# Side-chain substitutions in a nanobody directed at a GST N-terminal domain-containing protein

A protein surface that mixes charged, polar and nonpolar groups poses a problem of compensation: a binder must cover the nonpolar atoms while replacing the hydrogen bonds that the polar ones make with water. The site considered here, formed by strands, loops and a helix of a GST N-terminal domain-containing protein from Pseudomonadota, is such a surface. All structures and binding effects described below are computed predictions, and none has been measured.

Target sequence: MKLIGMLDSPYVRRVAISLKSLGLPFEHHSLSVFSTFEQFKAINPVVKAPTLVCEGGEVLMDSSLIIDYLETLAGPQRSLMPTALPQRLRELRLVGLALAACEKSVQIVYERNLRPAEKQHGPWLERVGGQLQAAYGELEQELQKQPLPRMAPWARPASAWRWPGVSAR

Starting nanobody (VHH): QVQLQESGGGLVQAGGSLRLSCKASGITSKFEIFTWYRQAPGKERELVALIFRDGFGKTVDSVKGRFTISRDNVQNTVYLEMNNLKPEDTAVYYCNAYDEGINRIYWGQGTQVTVSS

The predicted pose of the binder on its target:
Amino acid sequence: MKLIGMLDSPYVRRVAISLKSLGLPFEHHSLSVFSTFEQFKAINPVVKAPTLVCEGGEVLMDSSLIIDYLETLAGPQRSLMPTALPQRLRELRLVGLALAACEKSVQIVYERNLRPAEKQHGPWLERVGGQLQAAYGELEQELQKQPLPRMAPWARPASAWRWPGVSAR
Amino acid sequence: QVQLQESGGGLVQAGGSLRLSCKASGITSKFEIFTWYRQAPGKERELVALIFRDGFGKTVDSVKGRFTISRDNVQNTVYLEMNNLKPEDTAVYYCNAYDEGINRIYWGQGTQVTVSS
Repeated sequence: MKLIGMLDSPYVRRVAISLKSLGLPFEHHSLSVFSTFEQFKAINPVVKAPTLVCEGGEVLMDSSLIIDYLETLAGPQRSLMPTALPQRLRELRLVGLALAACEKSVQIVYERNLRPAEKQHGPWLERVGGQLQAAYGELEQELQKQPLPRMAPWARPASAWRWPGVSAR
Repeated sequence: QVQLQESGGGLVQAGGSLRLSCKASGITSKFEIFTWYRQAPGKERELVALIFRDGFGKTVDSVKGRFTISRDNVQNTVYLEMNNLKPEDTAVYYCNAYDEGINRIYWGQGTQVTVSS
């Protein structure tokens, strides 16, 4: 299997960690959806990282859908997901909050670092900043109720990751 | 400072074969991807094949089964083996290299391939 995408993406990183933790052999290829766009497009016309090229040549995308496939491929004995519904529900909630925080951090970094200051949309930055703070707040409340169990390794990098220049509380 | 030099182009009859080469020189220690592009007269440049540092290669559907890409990492050279050539393969073929370490793309100057019917 081949994992396509840059590891500076938390979404690519979470797939890489899942592959390693499940003991699935793979090769990593660091293609950018920007600077190597045409090369990425030749592999996946949708040009979305992460991309997984499966052993039969099938192409999967979206980090959560890729991890669902990897869990199935490894089988239930090697699964990193809890089987008990309350535990599984909590992990899915934590992953959702972490992925939302990643998304909002990227939006803030893009707006502040890639746009001229006079073209930045202040009310939009305040909205996105509020969403980011809410996601971190919800994560912190869940961790105060119950410390992290040994969460699936593929979930942890997204929950702990942040873009440079964006503070997490 | 990095230079890419294509060679191996020329005139060939339909059904014939050519082998293109692209030699990278300069500071070339880790090109992640080599790519072959082609540009026919009056058309846009199009990707034909690519190959990763580890030897994994891919060709576009229009040349699948006829073109093979390979690379020699010691000589920093990539090859495009072109078989069963058709008149529509007539184009200038360009080599492209990606250095992931510095996030930089380099282009060759191209080599002409002409396939007569």

Residues are numbered sequentially along each chain, not by an antibody convention. The starting design has no reliably predicted pose. Every substitution is made in the nanobody, and each mutant is built from and compared with the incumbent, the best design so far.

## 1. Phe52→Tyr and Glu100→Trp

With Phe52→Tyr in CDR2 and Glu100→Trp in CDR3, the mutant ranks worse than the starting design. The substitutions add a hydroxyl to one ring and exchange a carboxylate for a bulky indole. Neither design docks reliably, so contacts cannot explain the decline.

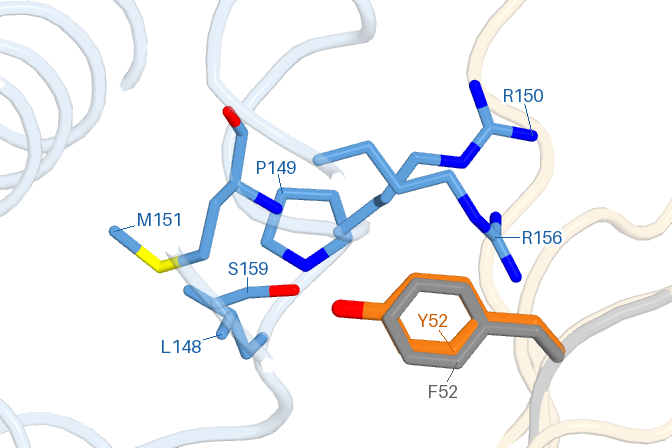
Phe52→Tyr, with the old binder laid onto the new pose near target Leu148 to Met151, Arg156 and Ser159; in close-ups the old side chain is gray, the new one orange and the target's residues blue. Throughout, dashed lines are the polar contacts of just the one model drawn; the discussion ignores those that don't recur across predictions.

## 2. Asp54→Ala and Lys58→Arg

The CDR2 pair Asp54→Ala and Lys58→Arg is inferior by the score. One removes a negative charge, and the other spreads a positive charge over a larger group. The pose remains uncertain and offers no structural explanation.

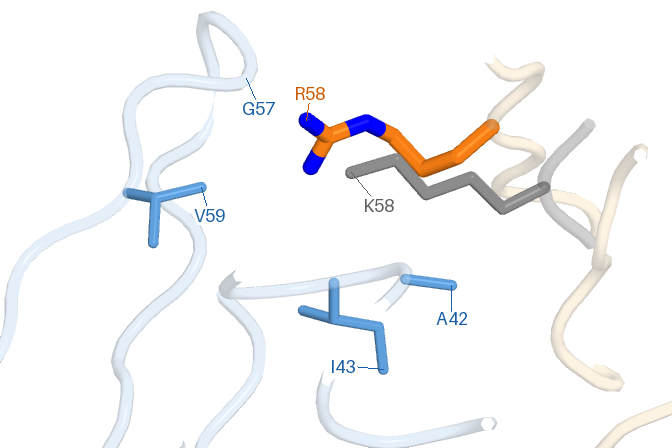
Lys58→Arg with target Ala42, Ile43, Gly57 and Val59.

## 3. Glu100→Gly

Glu100→Gly alone ranks better, and this mutant becomes the incumbent. A credible pose now appears, in which Gly100 only grazes the target's Ser30. Since glycine contributes so little contact, the benefit may come from removing an awkward carboxylate or from letting CDR3 bend more freely.

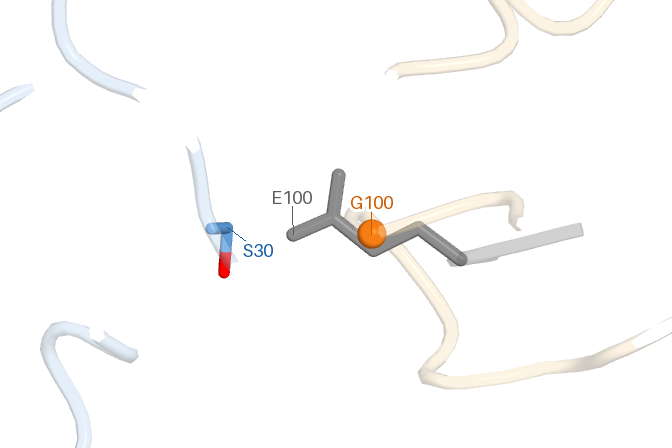
Glu100→Gly beside target Ser30.

## 4. Phe56→Tyr

Phe56→Tyr in CDR2 produces a mutant that ranks worse. The phenyl ring of the incumbent lies against the target's Lys2, whereas the tyrosine version cannot be placed with confidence. The contacts do not show why one hydroxyl should unsettle this design.

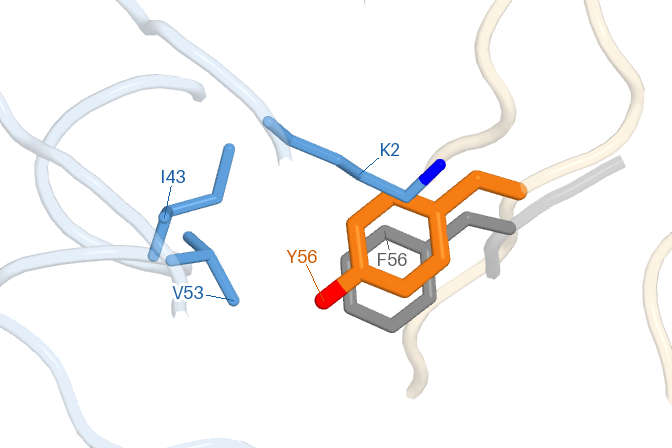
Phe56→Tyr with target Lys2, Ile43 and Val53.

## 5. Ile33→Asp and Ile105→Ser

Together, Ile33→Asp in CDR1 and Ile105→Ser in CDR3 leave the ranking essentially unchanged. Ile33 rests on the target's Leu31 and Gln39, which aspartate scarcely reaches, and serine gives up the contact of Ile105 with target Ser35 and Thr36. The nanobody's Thr35 also loses its packing on Gln39, and its Asn96 a hydrogen bond to that residue, while Phe56 gains contact with target Ile43. Neither isoleucine appears indispensable at this stage, but the incumbent stays.

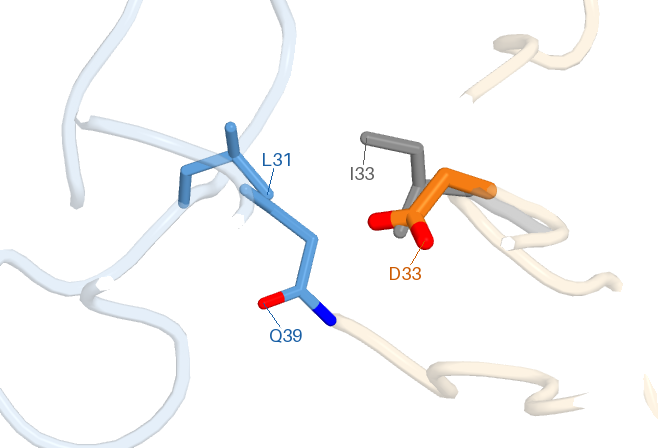
Ile33→Asp with target Leu31 and Gln39.

## 6. Ile33→Gly and Phe56→Leu

The mutant carrying Ile33→Gly and Phe56→Leu ranks far worse. It lacks both the side chain that meets target Leu31 and Gln39 and the ring that meets target Lys2, and no dependable pose remains. Reducing two nonpolar contacts at once may be too costly, although either substitution could be responsible.

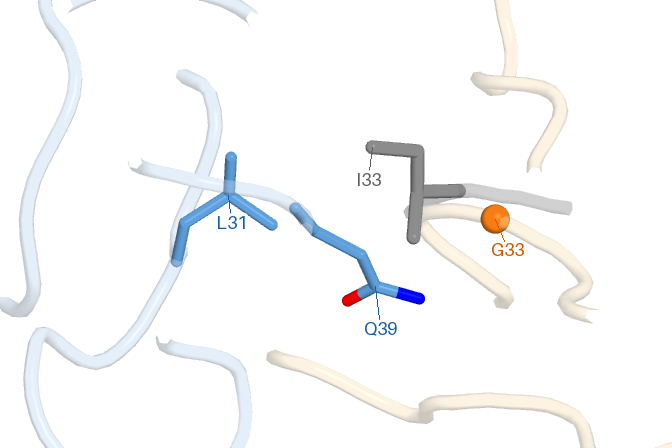
Ile33→Gly with target Leu31 and Gln39.

## 7. Phe56→Asp and Gly100→Tyr

Combining Phe56→Asp with Gly100→Tyr gives a mutant about level with the incumbent, which is retained. Asp56 stays against the target's Lys2 and adds a salt bridge, and Phe52 also reaches that lysine. Tyr100 hydrogen-bonds to target His29 and covers His29 and Ser30, so this position can accommodate a large residue. However, the nanobody's Glu32 loses its hydrogen bond to His29, and its Ile33 and Thr35 no longer pack against target Gln39. The gains and losses plausibly cancel.

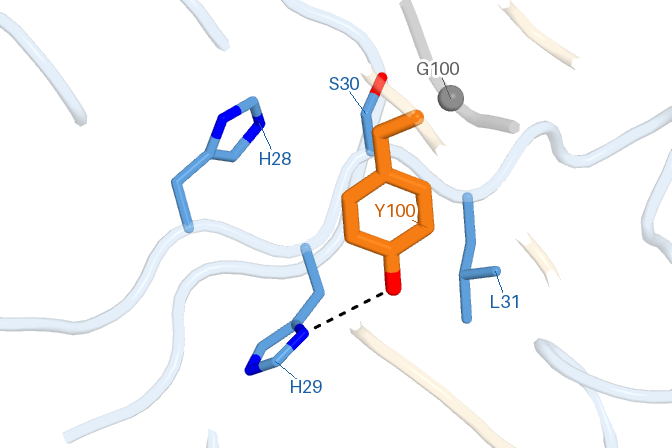
Gly100→Tyr with target His28, His29, Ser30 and Leu31.

## 8. Thr35→Leu and Asp54→Asn

Thr35→Leu in CDR1, paired with Asp54→Asn, is greatly inferior by the score. In the incumbent, Thr35 both touches and hydrogen-bonds to the target's Gln39, and Asp54 forms a salt bridge with target Lys2 while sitting against the like-charged Glu27. Leucine has no hydroxyl for the hydrogen bond, and asparagine has no charge for the salt bridge. The pose becomes unreliable, which suggests that these losses outweigh any relief of repulsion.

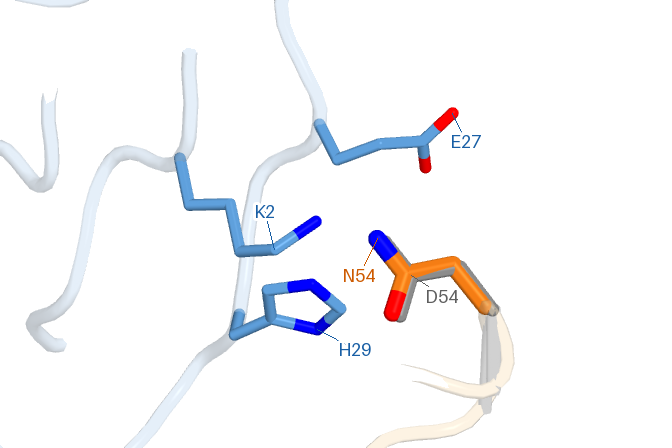
Asp54→Asn, with the mutant laid onto the earlier design's pose beside target Lys2, Glu27 and His29.

## 9. Leu50→Phe

Leu50→Phe in CDR2 makes no appreciable difference to the ranking. Leucine meets only Gln39 of the target helix, whereas the larger ring extends to Ala42 and Ile43, and the nanobody's Lys58 also reaches Ala42. In exchange, nanobody Thr35 loses its packing on Gln39, Asn96 its hydrogen bond to Gln39, and Leu47 its contact with target Glu38. The substitution seems to redistribute contact along the helix, and it is not adopted here.

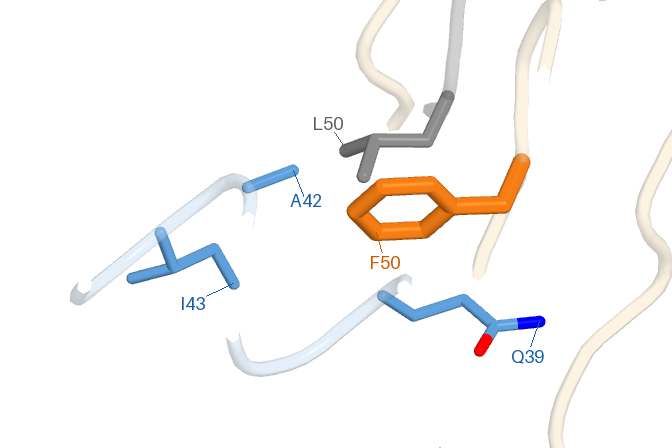
Leu50→Phe with target Gln39, Ala42 and Ile43.

## 10. Leu50→Phe and Tyr98→Trp

When Leu50→Phe is joined by Tyr98→Trp in CDR3, the mutant ranks far better and takes over as incumbent. Tyr98 hydrogen-bonds to the backbone of target Ser30 and touches Leu31 and Thr36. Tryptophan forgoes that bond but spreads across Met6, Ser30, Leu31, Ser32, Ser35 and Thr36, as a broad indole can over loops rich in small side chains.

Phe50 again spans the helix, Phe56 gains target His29, and Lys58 gains target Ala42. The nanobody loses the Glu32 hydrogen bond to His29 and the packing of Ile33 and Thr35 on target Gln39. Because Leu50→Phe alone is neutral, the improvement can be assigned to tryptophan, at least in the presence of Phe50.

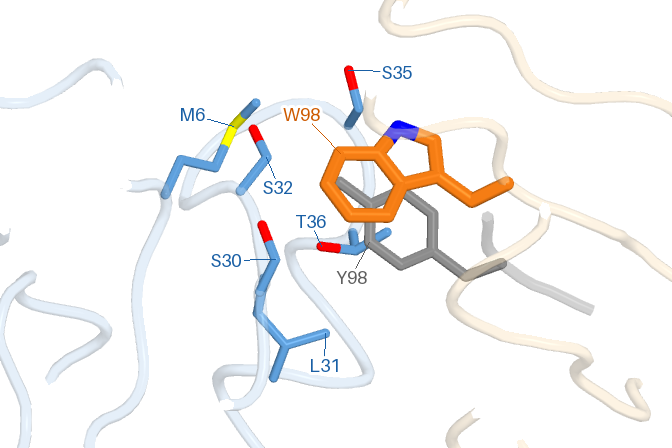
Tyr98→Trp with target Met6, Ser30, Leu31, Ser32, Ser35 and Thr36.

## 11. Ile33→Leu and Phe50→Leu

Ile33→Leu with the reversion Phe50→Leu ranks worse. Residue 33 shifts from the target's Leu31 to Gln39, and residue 50 retreats from Ala42 and Ile43 to Gln39 alone. The nanobody's Thr35 regains its packing on Gln39, but Lys58 leaves Ala42 and Trp98 leaves target Ser35. Coverage of the nonpolar side chains may be worth more than additional packing on the glutamine, though the two substitutions are not separated.

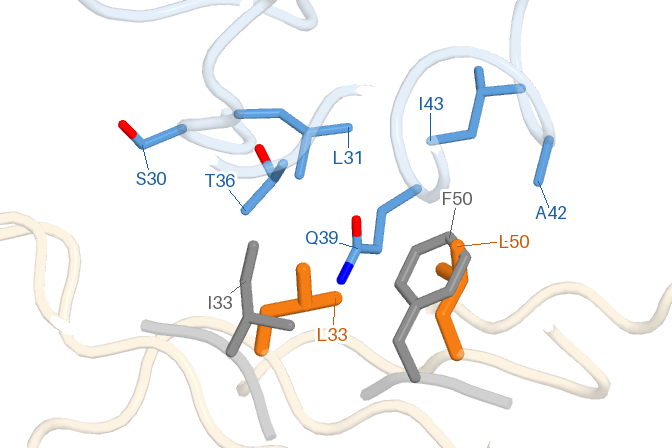
Phe50→Leu and Ile33→Leu with target Ser30, Leu31, Thr36, Gln39, Ala42 and Ile43.

## 12. Ile33→Val and Asn103→Asp

The pairing of Ile33→Val with Asn103→Asp in CDR3 is superior by the score, and both are carried forward in the new incumbent. Valine only brushes target Ser30 and Leu31, where isoleucine packs against Leu31. Asp103 preserves the asparagine's hydrogen bond to target Ser35, and Lys58 loses contact with target Ile43. A carboxylate may accept the serine's hydrogen bond more strongly, or valine may fit more easily, but the contacts do not establish the cause.

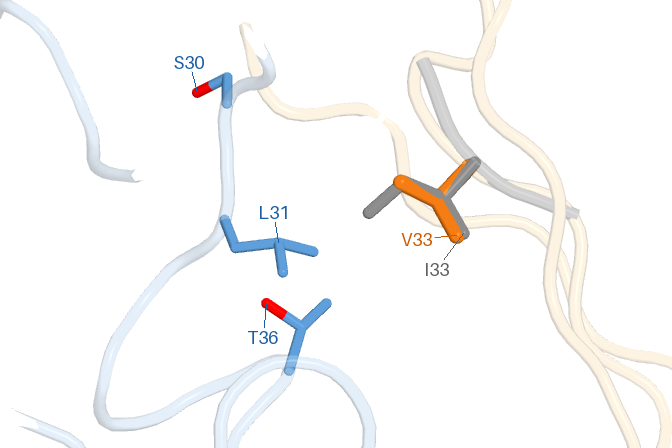
Ile33→Val with target Ser30, Leu31 and Thr36.

## 13. Phe52→Leu and Ile105→Ala

With Phe52→Leu and Ile105→Ala, the mutant ranks far worse. Leucine still meets the target's His29 and Leu31, though without a flat aromatic face, and alanine loses the isoleucine's steady contact with target Ser35. New contacts from Asp54 to His29, and a hydrogen bond from Lys58 to the backbone of target Ala42, do not compensate. Since the earlier mutant containing Ser105 is neutral, the lost ring is a plausible cause, but that comparison involves a different incumbent.

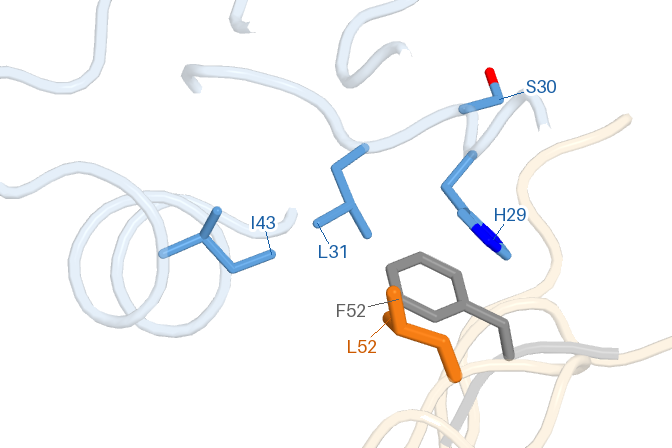
Phe52→Leu with target His29, Ser30, Leu31 and Ile43.

## 14. Phe50→Gly and Ile105→Thr

Phe50→Gly and Ile105→Thr yield a markedly inferior mutant. Glycine removes the ring covering target Gln39, Ala42 and Ile43, while threonine puts a smaller, more polar group where isoleucine meets target Ser35. The complex can no longer be modelled with confidence. A gap over the helix is a likely contributor, although its effect is not isolated.

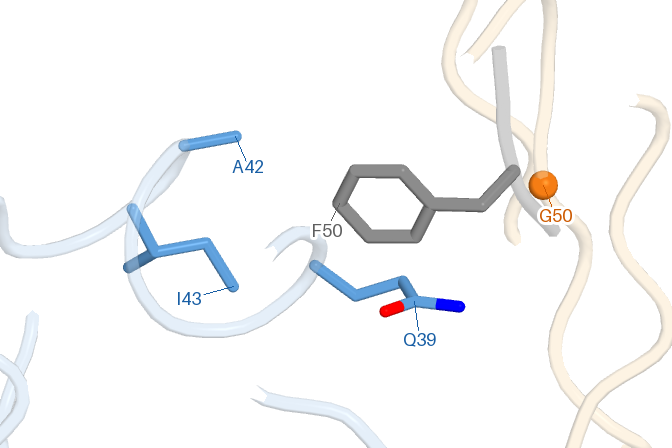
Phe50→Gly with target Gln39, Ala42 and Ile43.

## 15. Phe50→Tyr and Phe52→Tyr

The double substitution Phe50→Tyr and Phe52→Tyr ranks far worse. Tyr50 touches the target's Gln39 and hydrogen-bonds to its backbone, but no longer covers Ala42 and Ile43. Tyr52 keeps the contacts with target His29 and Leu31, and Lys58 picks up Ile43. The new hydrogen bond apparently fails to repay the lost nonpolar packing and any cost of burying the hydroxyls.

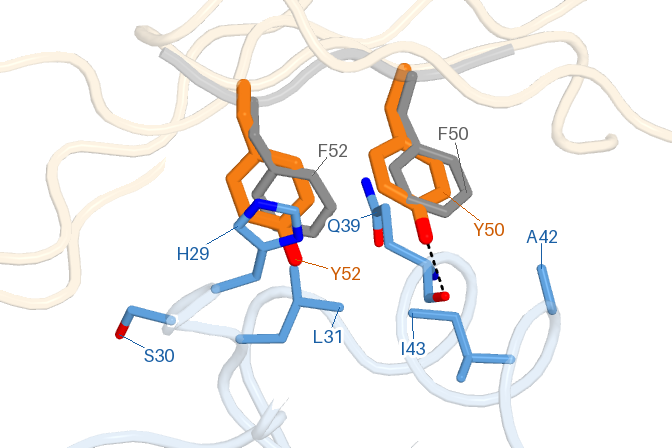
Phe52→Tyr and Phe50→Tyr with target His29, Ser30, Leu31, Gln39, Ala42 and Ile43.

## 16. Phe52→Tyr and Asp54→Ser

Phe52→Tyr accompanied by Asp54→Ser is inferior by the score. Residue 52 again retains target His29 and Leu31. Serine removes the like-charge pairing with target Glu27, but also the aspartate's hydrogen bond to His29, which it now hardly reaches. Phe50 additionally loses target Ala42. The lost bond, the added hydroxyl on the ring, or both could account for the decline.

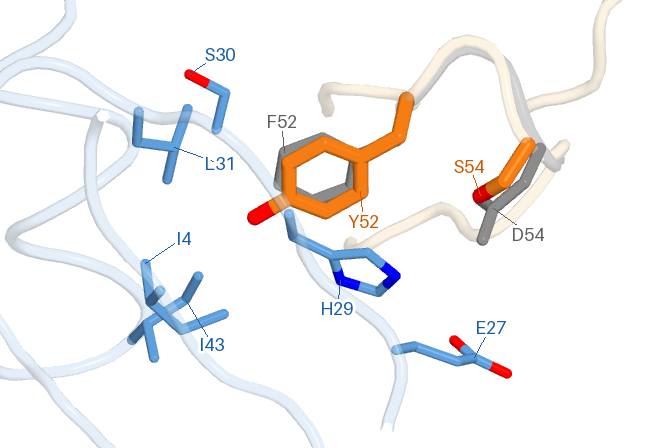
Phe52→Tyr and Asp54→Ser with target Ile4, Glu27, His29, Ser30, Leu31 and Ile43.

## 17. Phe56→Tyr

In this background, Phe56→Tyr ranks about the same as the incumbent, which is kept. Either ring lies against the target's Lys2 and His29, and Lys58 gains contact with target Ile43. The same substitution is unfavorable in the fourth mutant, so tolerance of the hydroxyl appears to depend on the rest of the interface.

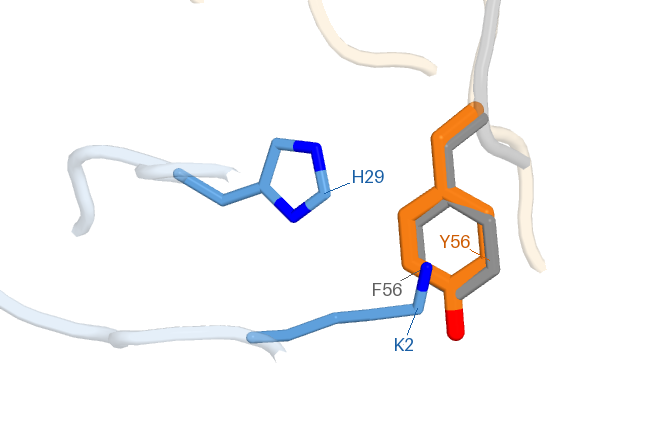
Phe56→Tyr with target Lys2 and His29.

## The resulting design and the requirements of the site

The best design overall is the twelfth mutant, which carries Ile33→Val, Leu50→Phe, Tyr98→Trp, Glu100→Gly and Asn103→Asp. It ranks far better than the starting design, and its interface is predicted with confidence.

Final nanobody: QVQLQESGGGLVQAGGSLRLSCKASGITSKFEVFTWYRQAPGKERELVAFIFRDGFGKTVDSVKGRFTISRDNVQNTVYLEMNNLKPEDTAVYYCNAWDGGIDRIYWGQGTQVTVSS

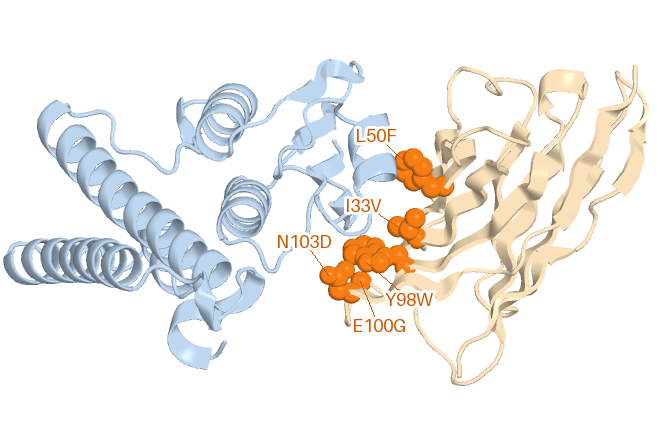
The final complex, with the target pale blue, the binder pale orange and the side chains that differ from the start shown as orange spheres.

The predictions favor an aromatic core. The best-supported element is tryptophan at nanobody position 98, spread over target Met6 and the loop from Ser30 to Thr36. Alongside it they favor phenylalanine at 50, covering target Gln39, Ala42 and Ile43, and at 52, against target His29 and Leu31. Position 56, beside target Lys2 and His29, accepts either phenylalanine or tyrosine in the final setting.

Around this core, the modelled interface pairs polar groups. Nanobody Thr35 and framework Tyr37 hydrogen-bond to target Gln39, Asp54 to target His29, and Asp103 to target Ser35. Further packing comes from Glu32 on target Ser30, Leu47 on Gln39, Lys58 on Ala42 and Ile105 on Ser35. Valine at 33 and glycine at 100 suffice despite making little contact.

The predictions argue against restoring glutamate at 100, and against shrinking or hydroxylating the rings at 50 and 52 once the core is in place. They also discourage removing the hydroxyl at 35 or the carboxylate at 54, despite the nearby target Glu27. Apart from the glutamate, these cautions rest on paired substitutions and are correspondingly tentative. Throughout, an added hydrogen bond or salt bridge brings no assured gain in predicted binding when existing contacts are given up for it.